# Design review: a minibinder against an antibiotic biosynthesis monooxygenase

Target, an antibiotic biosynthesis monooxygenase from Alphaproteobacteria: MSGLVITVDFTIKPGCMSAFRQLMDANAIASCRDEPGCRRFDVLVPADDADRIFLYEIYDDRAAFEAHLKSPHFIRFDRDSADLVLDKRVAQFTLACEGSRT

Starting binder, 91 residues: GVEELIREAIRLLREAARRLEGEAAARARREVERLDEEEEERLIERAERLPPEERRAFRKIARYIIEGYLKGEMSDEQIVRLMLRALARLR

Co-folded model of the target and the binder:
């Protein structure tokens, strides 16, 4: 497979964004640092929605994503952020073309 | 049930949108105007046809927003943004 893309669209409880961002940013950094199969983990802030965070993640394959879900940094993030999140929508895609530079 | 939550949500959206000011108010009013009586009934039908786990998740989200707004814990701008997003789950 050319890659597995995971997107996550979070709605954060009012007043919780700063705390959520501290946890999420640490998770993103650890994912790219510690997971050989994590190619990309971007934390995106929508331009005009103060309570949303969007994740764009690329893994080598499903096994790499499953390894991410078992990682200590993800487990810590998931546990500590649960009460900060109002809604979470996850989607999966196959990476068909990546317009990367060389 | 889910029907009562959706009717209350849209009622509160209309009230809150009328009180918003500036450019955000114009955009919010256009979005809320799209939630006419026909669209409200469509949203209720869709919510009732959701799988049980998704219907329960929607009810939890909608109730959290309504209760927070009625307790004064959310501004008019917040309920409009959060509830429009919650309702989008049904489209």
């Amino acid at each position: 497979m050319s890659g597995l893309v995971i997107t996550v669209d979070f709605t954060i409880k009012p007043g919780c964004m700063s705390a959520f961002r501290q946890l999420m940013d640490a998770n993103a950094i650890a994912s790219c640092r510690d997971e050989p199969g994590c190619r990309r983990f971007d934390v995106l802030v929508p331009a005009d929605d103060a309570d949303r965070i969007f994740l764009y993640e690329i893994y080598d394959d499903r096994a790499a994503f499953e390894a991410h879900l078992k990682s200590p940094h993800f487990i810590r993030f998931d546990r500590d952020s649960a009460d900060l999140v109002l809604d979470k929508r996850v989607a999966q895609f196959t990476l068909a073309c990546e317009g990367s530079r060389t | 049930g889910v029907e009562e939550l959706i009717r209350e949500a849209i009622r509160l959206l209309r009230e809150a949108a009328r009180r918003l000011e500036g450019e955000a108010a114009a955009r919010a009013r256009r979005e809320v105007e799209r939630l006419d009586e026909e669209e409200e009934e469509r949203l209720i039908e869709r919510a009732e046809r959701l799988p049980p786990e998704e219907r329960r998740a929607f009810r939890k989200i909608a109730r959290y927003i309504i209760e927070g707004y009625l307790k004064g814990e959310m501004s008019d701008e917040q309920i409009v943004r959060l509830m429009l997003r919650a309702l989008a789950r049904l489209r």

The site combines target strand residues D9, T11, I12, R52 and L86 through R89 with loop residues K13, P14 and D48 through D51. Target P14 and L86 offer nonpolar surface among mostly charged neighbours. All structures and outcomes here are predictions from a structural model, plausible but untested by experiment.

In the starting binder, helix 4 sets I61, Y64 and I65 against target L86, and loop residue M74 rests on target P14. From helix 5, binder L82 meets target P14 and D51, while arginines form salt bridges: binder R81 with target D49 and D51, binder R85 with target D9, and binder R89 with target D87. Every change is in the binder, and each mutant is made from and compared with the parent sequence, the best design up to that point.

1. Predicted affinity for R81→S: a large decline from the parent sequence. Binder R81, on helix 5, lies against target D49 and pairs its positive charge with D49 and D51. Serine is short and neutral, and the mutant cannot be placed reliably on the target. The salt bridges to this acidic loop probably help anchor the helix, and R81 stays.

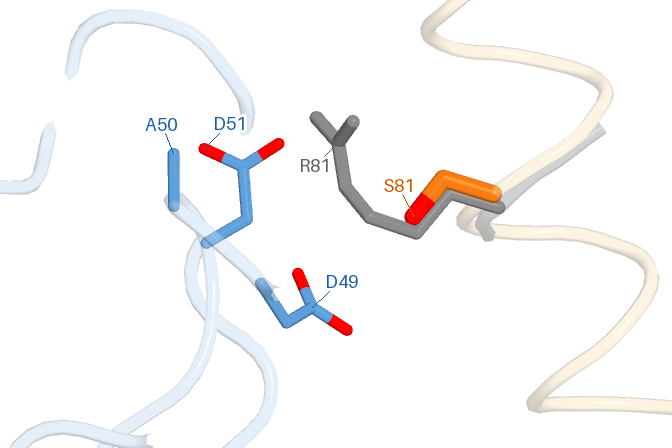
Binder R81→S beside target D49, A50 and D51, with the old side chain in gray, the new one in orange and target residues in blue. Dashes in these pictures mark polar contacts in a single prediction; the text goes by what most predictions agree on, which may be fewer bonds.

2. In the Q78→M mutant, predicted recognition of the target is far poorer than in the parent sequence. Binder Q78, on helix 5, only grazes target P14, yet with methionine the model finds no dependable binding arrangement. So light a contact does not explain the loss. Glutamine is retained.

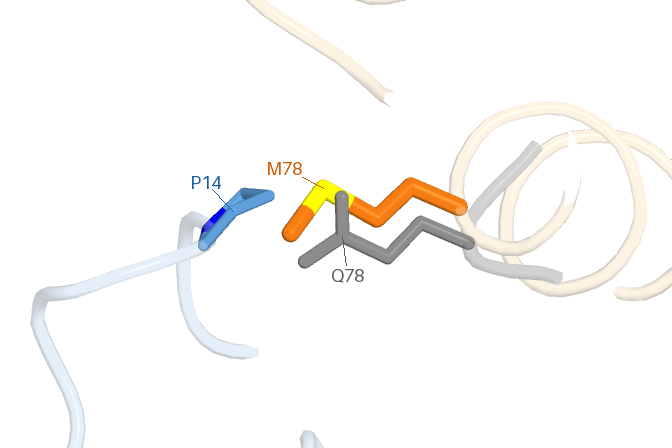
Binder Q78→M beside target P14.

3. The Y64→L + R89→E mutant is built from the parent sequence and is predicted to be much the weaker binder. Binder Y64, on helix 4, covers target K13 and L86. Binder R89, on helix 5, forms a salt bridge with target D87 but also sits near the like charge of target R89. The mutant has no reliable placement. Leucine may cover too little surface, and glutamate may trade one repulsion for another at target D87. Their effects cannot be separated, and neither is kept.

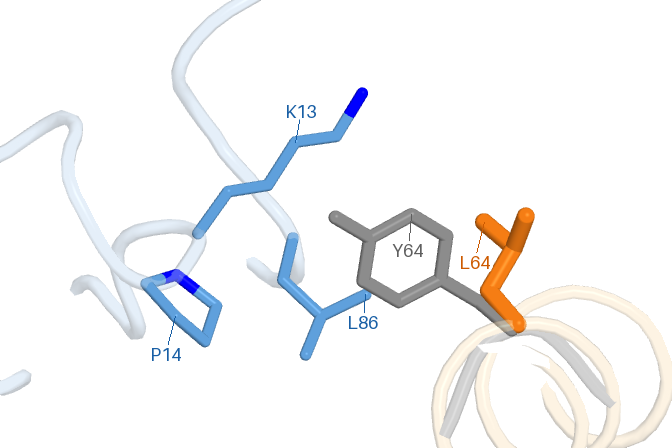
Binder Y64→L near target K13, P14 and L86, with the mutant superimposed on the parent's pose.

4. Predicted affinity for A57→H: an improvement over the parent sequence. Binder A57, on helix 4, makes no lasting contact, whereas histidine reaches target D87 and forms a hydrogen bond. A longer side chain bearing a donor suits this carboxylate, which likely accounts for the gain. H57 enters the parent sequence.

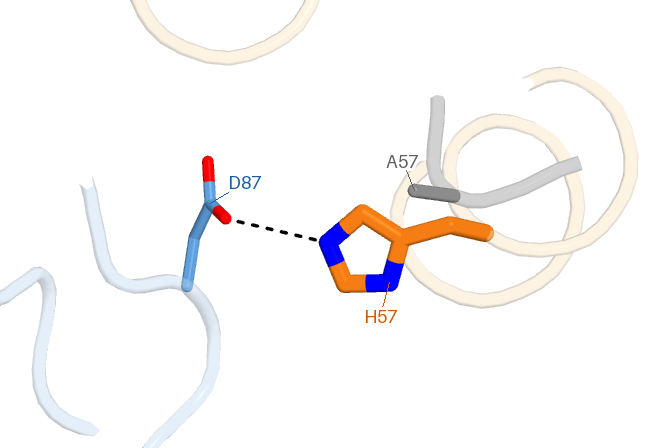
Binder A57→H beside target D87.

5. In the L82→W mutant, modelled recognition is far poorer than in the parent sequence. Binder L82, on helix 5, rests on target P14, and with tryptophan no convincing complex emerges. The fused rings may be too wide or awkwardly shaped for the space beside the target loop. The change is dropped.

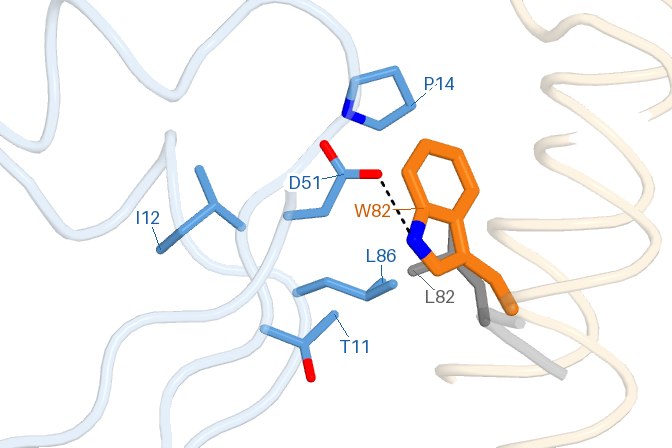
Binder L82→W among target T11, I12, P14, D51 and L86.

6. Built from the parent sequence, the I61→F + Q78→I mutant is expected to be the weaker binder. On helix 4, binder F61 keeps the isoleucine's contacts with target L86 and D87 and adds T11, while binder I78 lies against target P14, as glutamine does in this parent. Binder H57 gains packing against target D87, and binder R85 against target T11. However, binder I65 leaves target L86 and binder M74 leaves target P14. Losing that nonpolar contact may outweigh the additions, though neither change can be singled out. The parent stands.

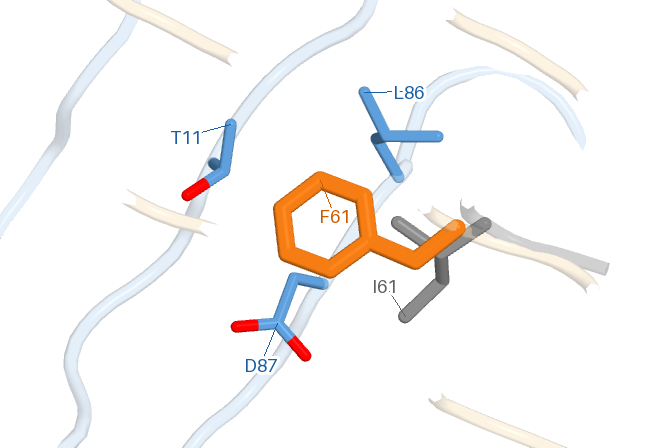
Binder I61→F near target T11, L86 and D87.

7. Computed affinity for Q78→K + L82→Q: a steep decline from the parent sequence. Both original helix 5 residues lie against target P14, and the mutant's position on the target is uncertain. A new charge at 78 or a polar amide at 82 could be a poor neighbour for the nonpolar proline ring. Neither change carries forward.

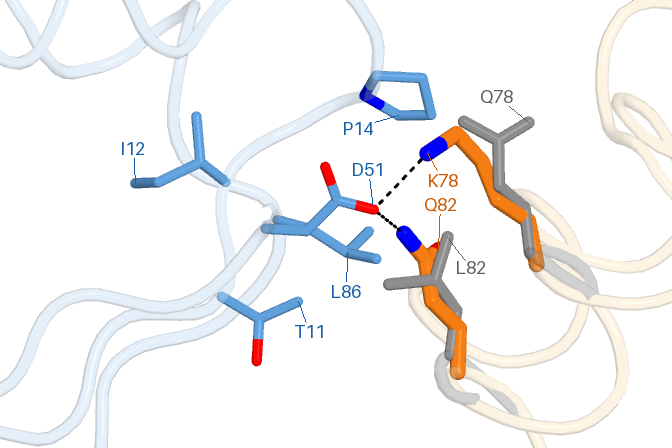
Binder Q78→K + L82→Q near target T11, I12, P14, D51 and L86.

8. In the A25→G mutant, predicted recognition is about equal to that of the parent sequence. Binder position 25 is on helix 2, and neither residue makes sustained contact with the target, which fits the outcome. Glycine generally destabilizes helices, but no clear cost appears here. The parent keeps A25.

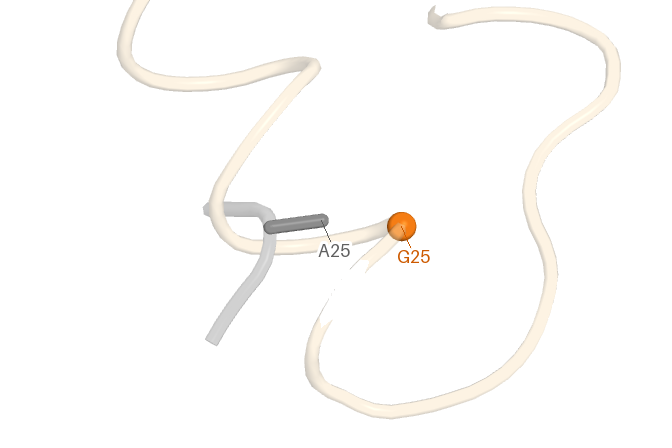
Binder A25→G, with no target residue near enough to be drawn.

9. The Y64→R mutant, made from the parent sequence, is predicted to bind far more weakly. The tyrosine on helix 4 spans target K13 and L86, and with arginine the model cannot settle on a complex. A flexible, positive side chain is probably a poor substitute for a flat ring next to a lysine and a leucine. Binder Y64 stays.

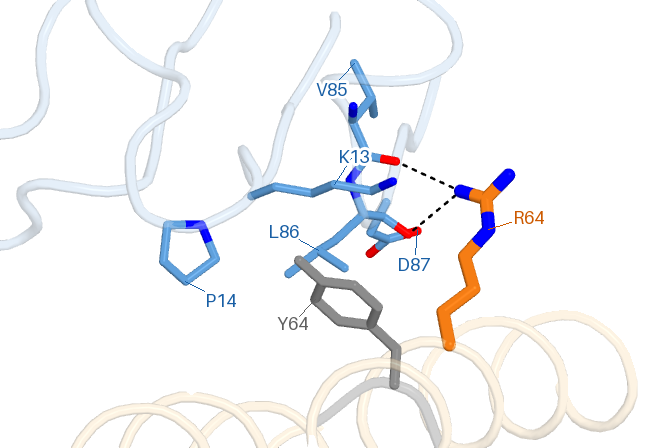
Binder Y64→R near target K13, P14, V85, L86 and D87.

10. Predicted affinity for A25→S + L82→Y: an improvement over the parent sequence. Binder position 25 still has no regular target contact. Where binder L82 meets only target P14, Y82 fits against T11, I12, P14, D51 and L86, and forms hydrogen bonds to the I12 backbone and to D51. A ring tipped with a hydroxyl suits this mix of nonpolar surface and polar partners. The contacts suggest that tyrosine supplies the gain, although it is not tested alone. Both changes enter the parent sequence.

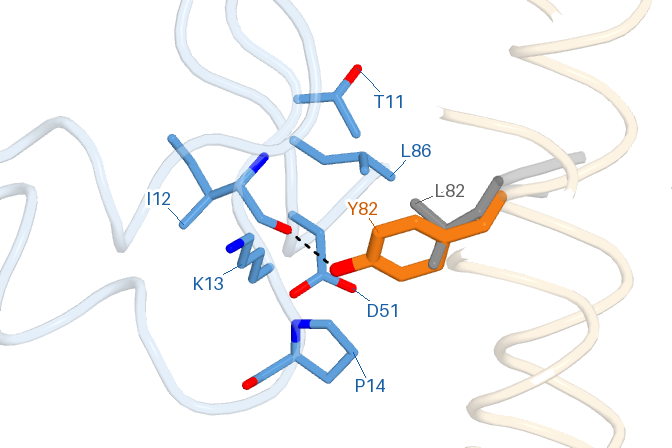
Binder L82→Y among target T11, I12, K13, P14, D51 and L86.

11. In the R85→K mutant, computed recognition is much poorer than in the parent sequence. Lysine at this helix 5 position preserves the salt bridge to target D9 and still lies against the like-charged target R52, but the arginine's hydrogen bond to target T11 is gone. Charge alone appears insufficient: the broad guanidinium group can engage D9 and T11 together. Binder R85 is retained.

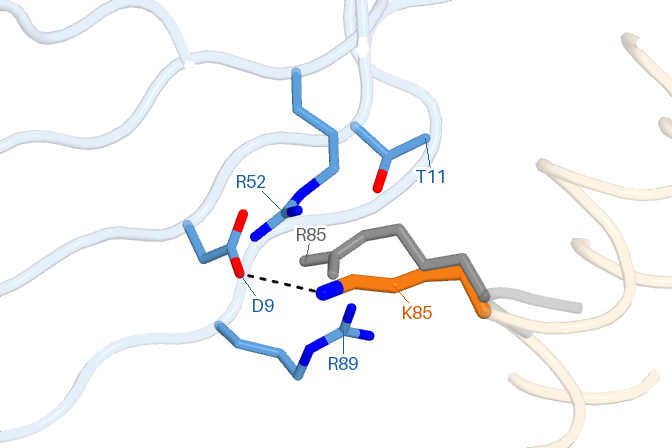
Binder R85→K near target D9, T11, R52 and R89.

12. The R81→S + Y82→F mutant is built from the parent sequence and is modelled as by far the weaker binder. It sits differently on the target. Binder S81 has no lasting contact to replace the salt bridges to target D49 and D51. Binder F82 touches only target P14, and lacks the hydroxyl that bonds to target I12 and D51. Since R81→S alone is damaging in mutant 1, the separate cost of removing the hydroxyl is unknown. Both changes are dropped.

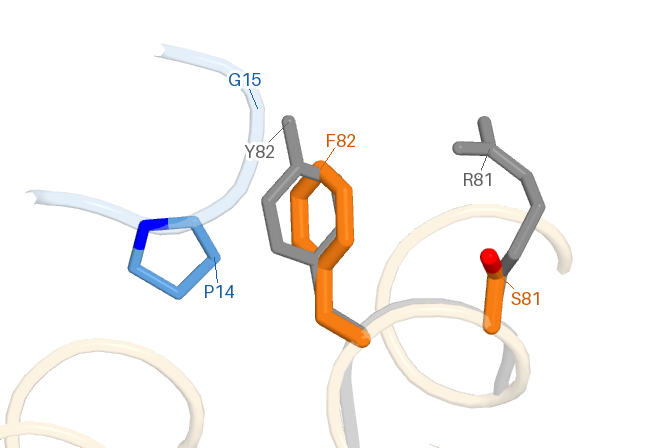
Binder R81→S + Y82→F near target P14 and G15, with the parent binder superimposed on the mutant's pose.

13. Expected affinity for Q78→F + Y82→I: a large decline from the parent sequence. Binder Q78 just brushes target P14 in this parent, while binder Y82 is closely engaged beside it. The mutant yields no trustworthy complex. Isoleucine cannot reproduce the tyrosine's reach or its hydrogen bonds to target I12 and D51, and phenylalanine may crowd the loop. Either could be responsible, and the parent is unchanged.

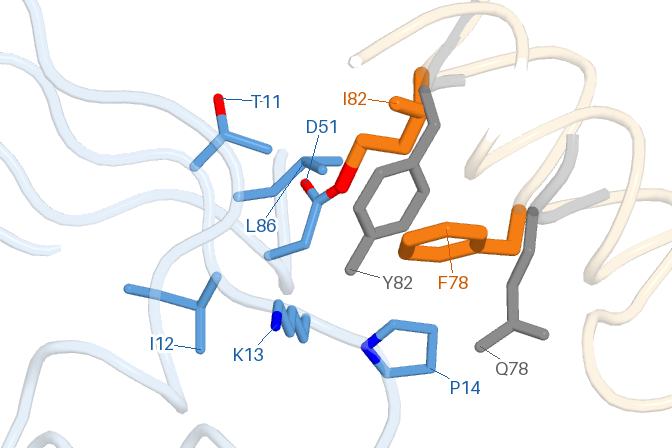
Binder Q78→F + Y82→I near target T11, I12, K13, P14, D51 and L86.

14. In the L13→M + I61→R mutant, predicted recognition is far poorer than in the parent sequence. Binder L13, on helix 1, has no consistent target contact, whereas binder I61 sits against target L86 and D87. The mutant cannot be positioned with confidence. Despite the nearby aspartate, arginine may disrupt the nonpolar packing around target L86, though an effect of methionine on the binder's fold cannot be excluded. Neither is kept.

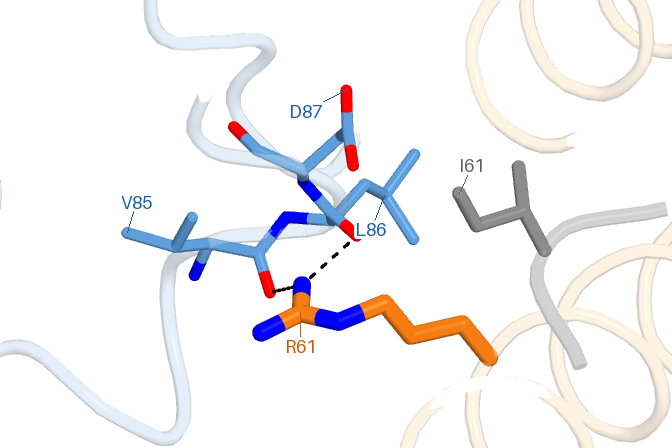
Binder I61→R near target V85, L86 and D87.

15. Made from the parent sequence, the G68→T mutant is predicted to be the stronger binder. Neither residue at this helix 4 position holds a contact with the target, but binder Y64, one turn away, now also rests on target P14. Threonine may act indirectly, by steadying the helix or supporting the tyrosine ring. T68 enters the parent sequence.

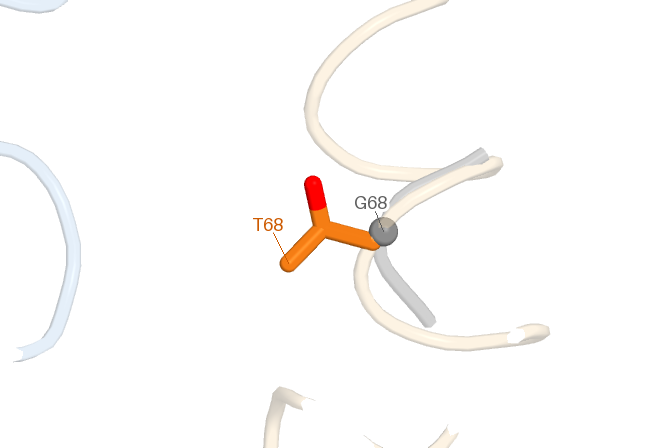
Binder G68→T, with no target residue near enough to be drawn.

16. Predicted affinity for H57→F + Y82→L: a sharp decline from the parent sequence. In the parent, binder H57 forms a hydrogen bond to target D87, and binder Y82 does so to target I12 and D51. Neither replacement side chain can make such bonds, and no reliable complex results. Earlier parents tolerate L82, so phenylalanine beside target D87 may add to the cost of losing tyrosine, but the two are not separated. Neither carries forward.

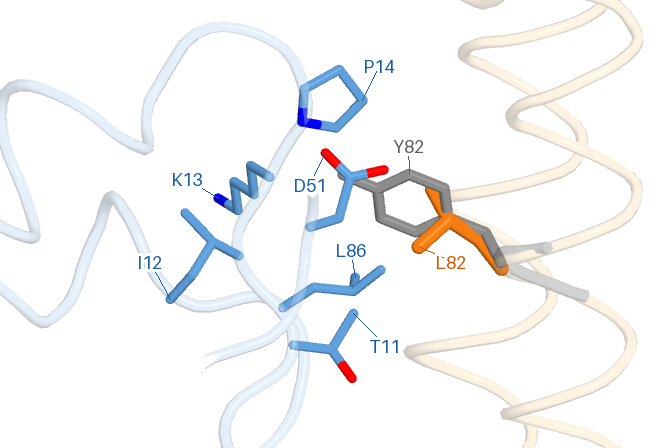
Binder Y82→L among target T11, I12, K13, P14, D51 and L86.

The best design overall carries A25→S + A57→H + G68→T + L82→Y. It is predicted to bind far better than the starting design, and its interface is modelled with confidence.

Final binder: GVEELIREAIRLLREAARRLEGEASARARREVERLDEEEEERLIERAERLPPEERRHFRKIARYIIETYLKGEMSDEQIVRYMLRALARLR

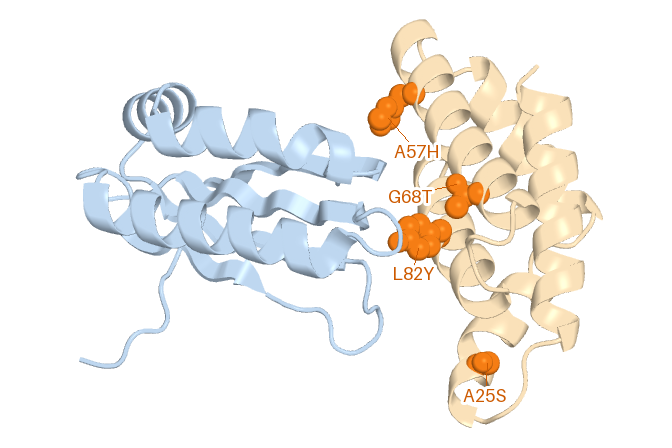
The whole final complex, with the target in pale blue, the binder in pale orange and the side chains that differ from the start as orange spheres.

The predictions favor a binder that covers target P14 and L86 and meets the surrounding aspartates with well-placed polar groups. On helix 4, that means a hydrogen-bonding histidine at 57 for target D87, aliphatic side chains at 61 and 65 for target L86, and tyrosine at 64 across target K13, P14 and L86. Binder M74 adds cover on the proline, and threonine is preferred to glycine at 68. On helix 5, they favor arginine at 81 for target D49 and D51, tyrosine at 82 for packing and hydrogen bonds to target I12 and D51, and arginine at 85 for target D9 and T11. Binder R89 supplies a salt bridge to target D87, although its contribution is not isolated.

The single changes the predictions most disfavor in the binder are arginine at 64, methionine at 78, serine at 81, tryptophan at 82 and lysine at 85. Larger or charged residues at 61, other replacements for Q78, and the removal of hydrogen-bonding groups at 57 and 82 also look best avoided, though that evidence comes only from paired changes.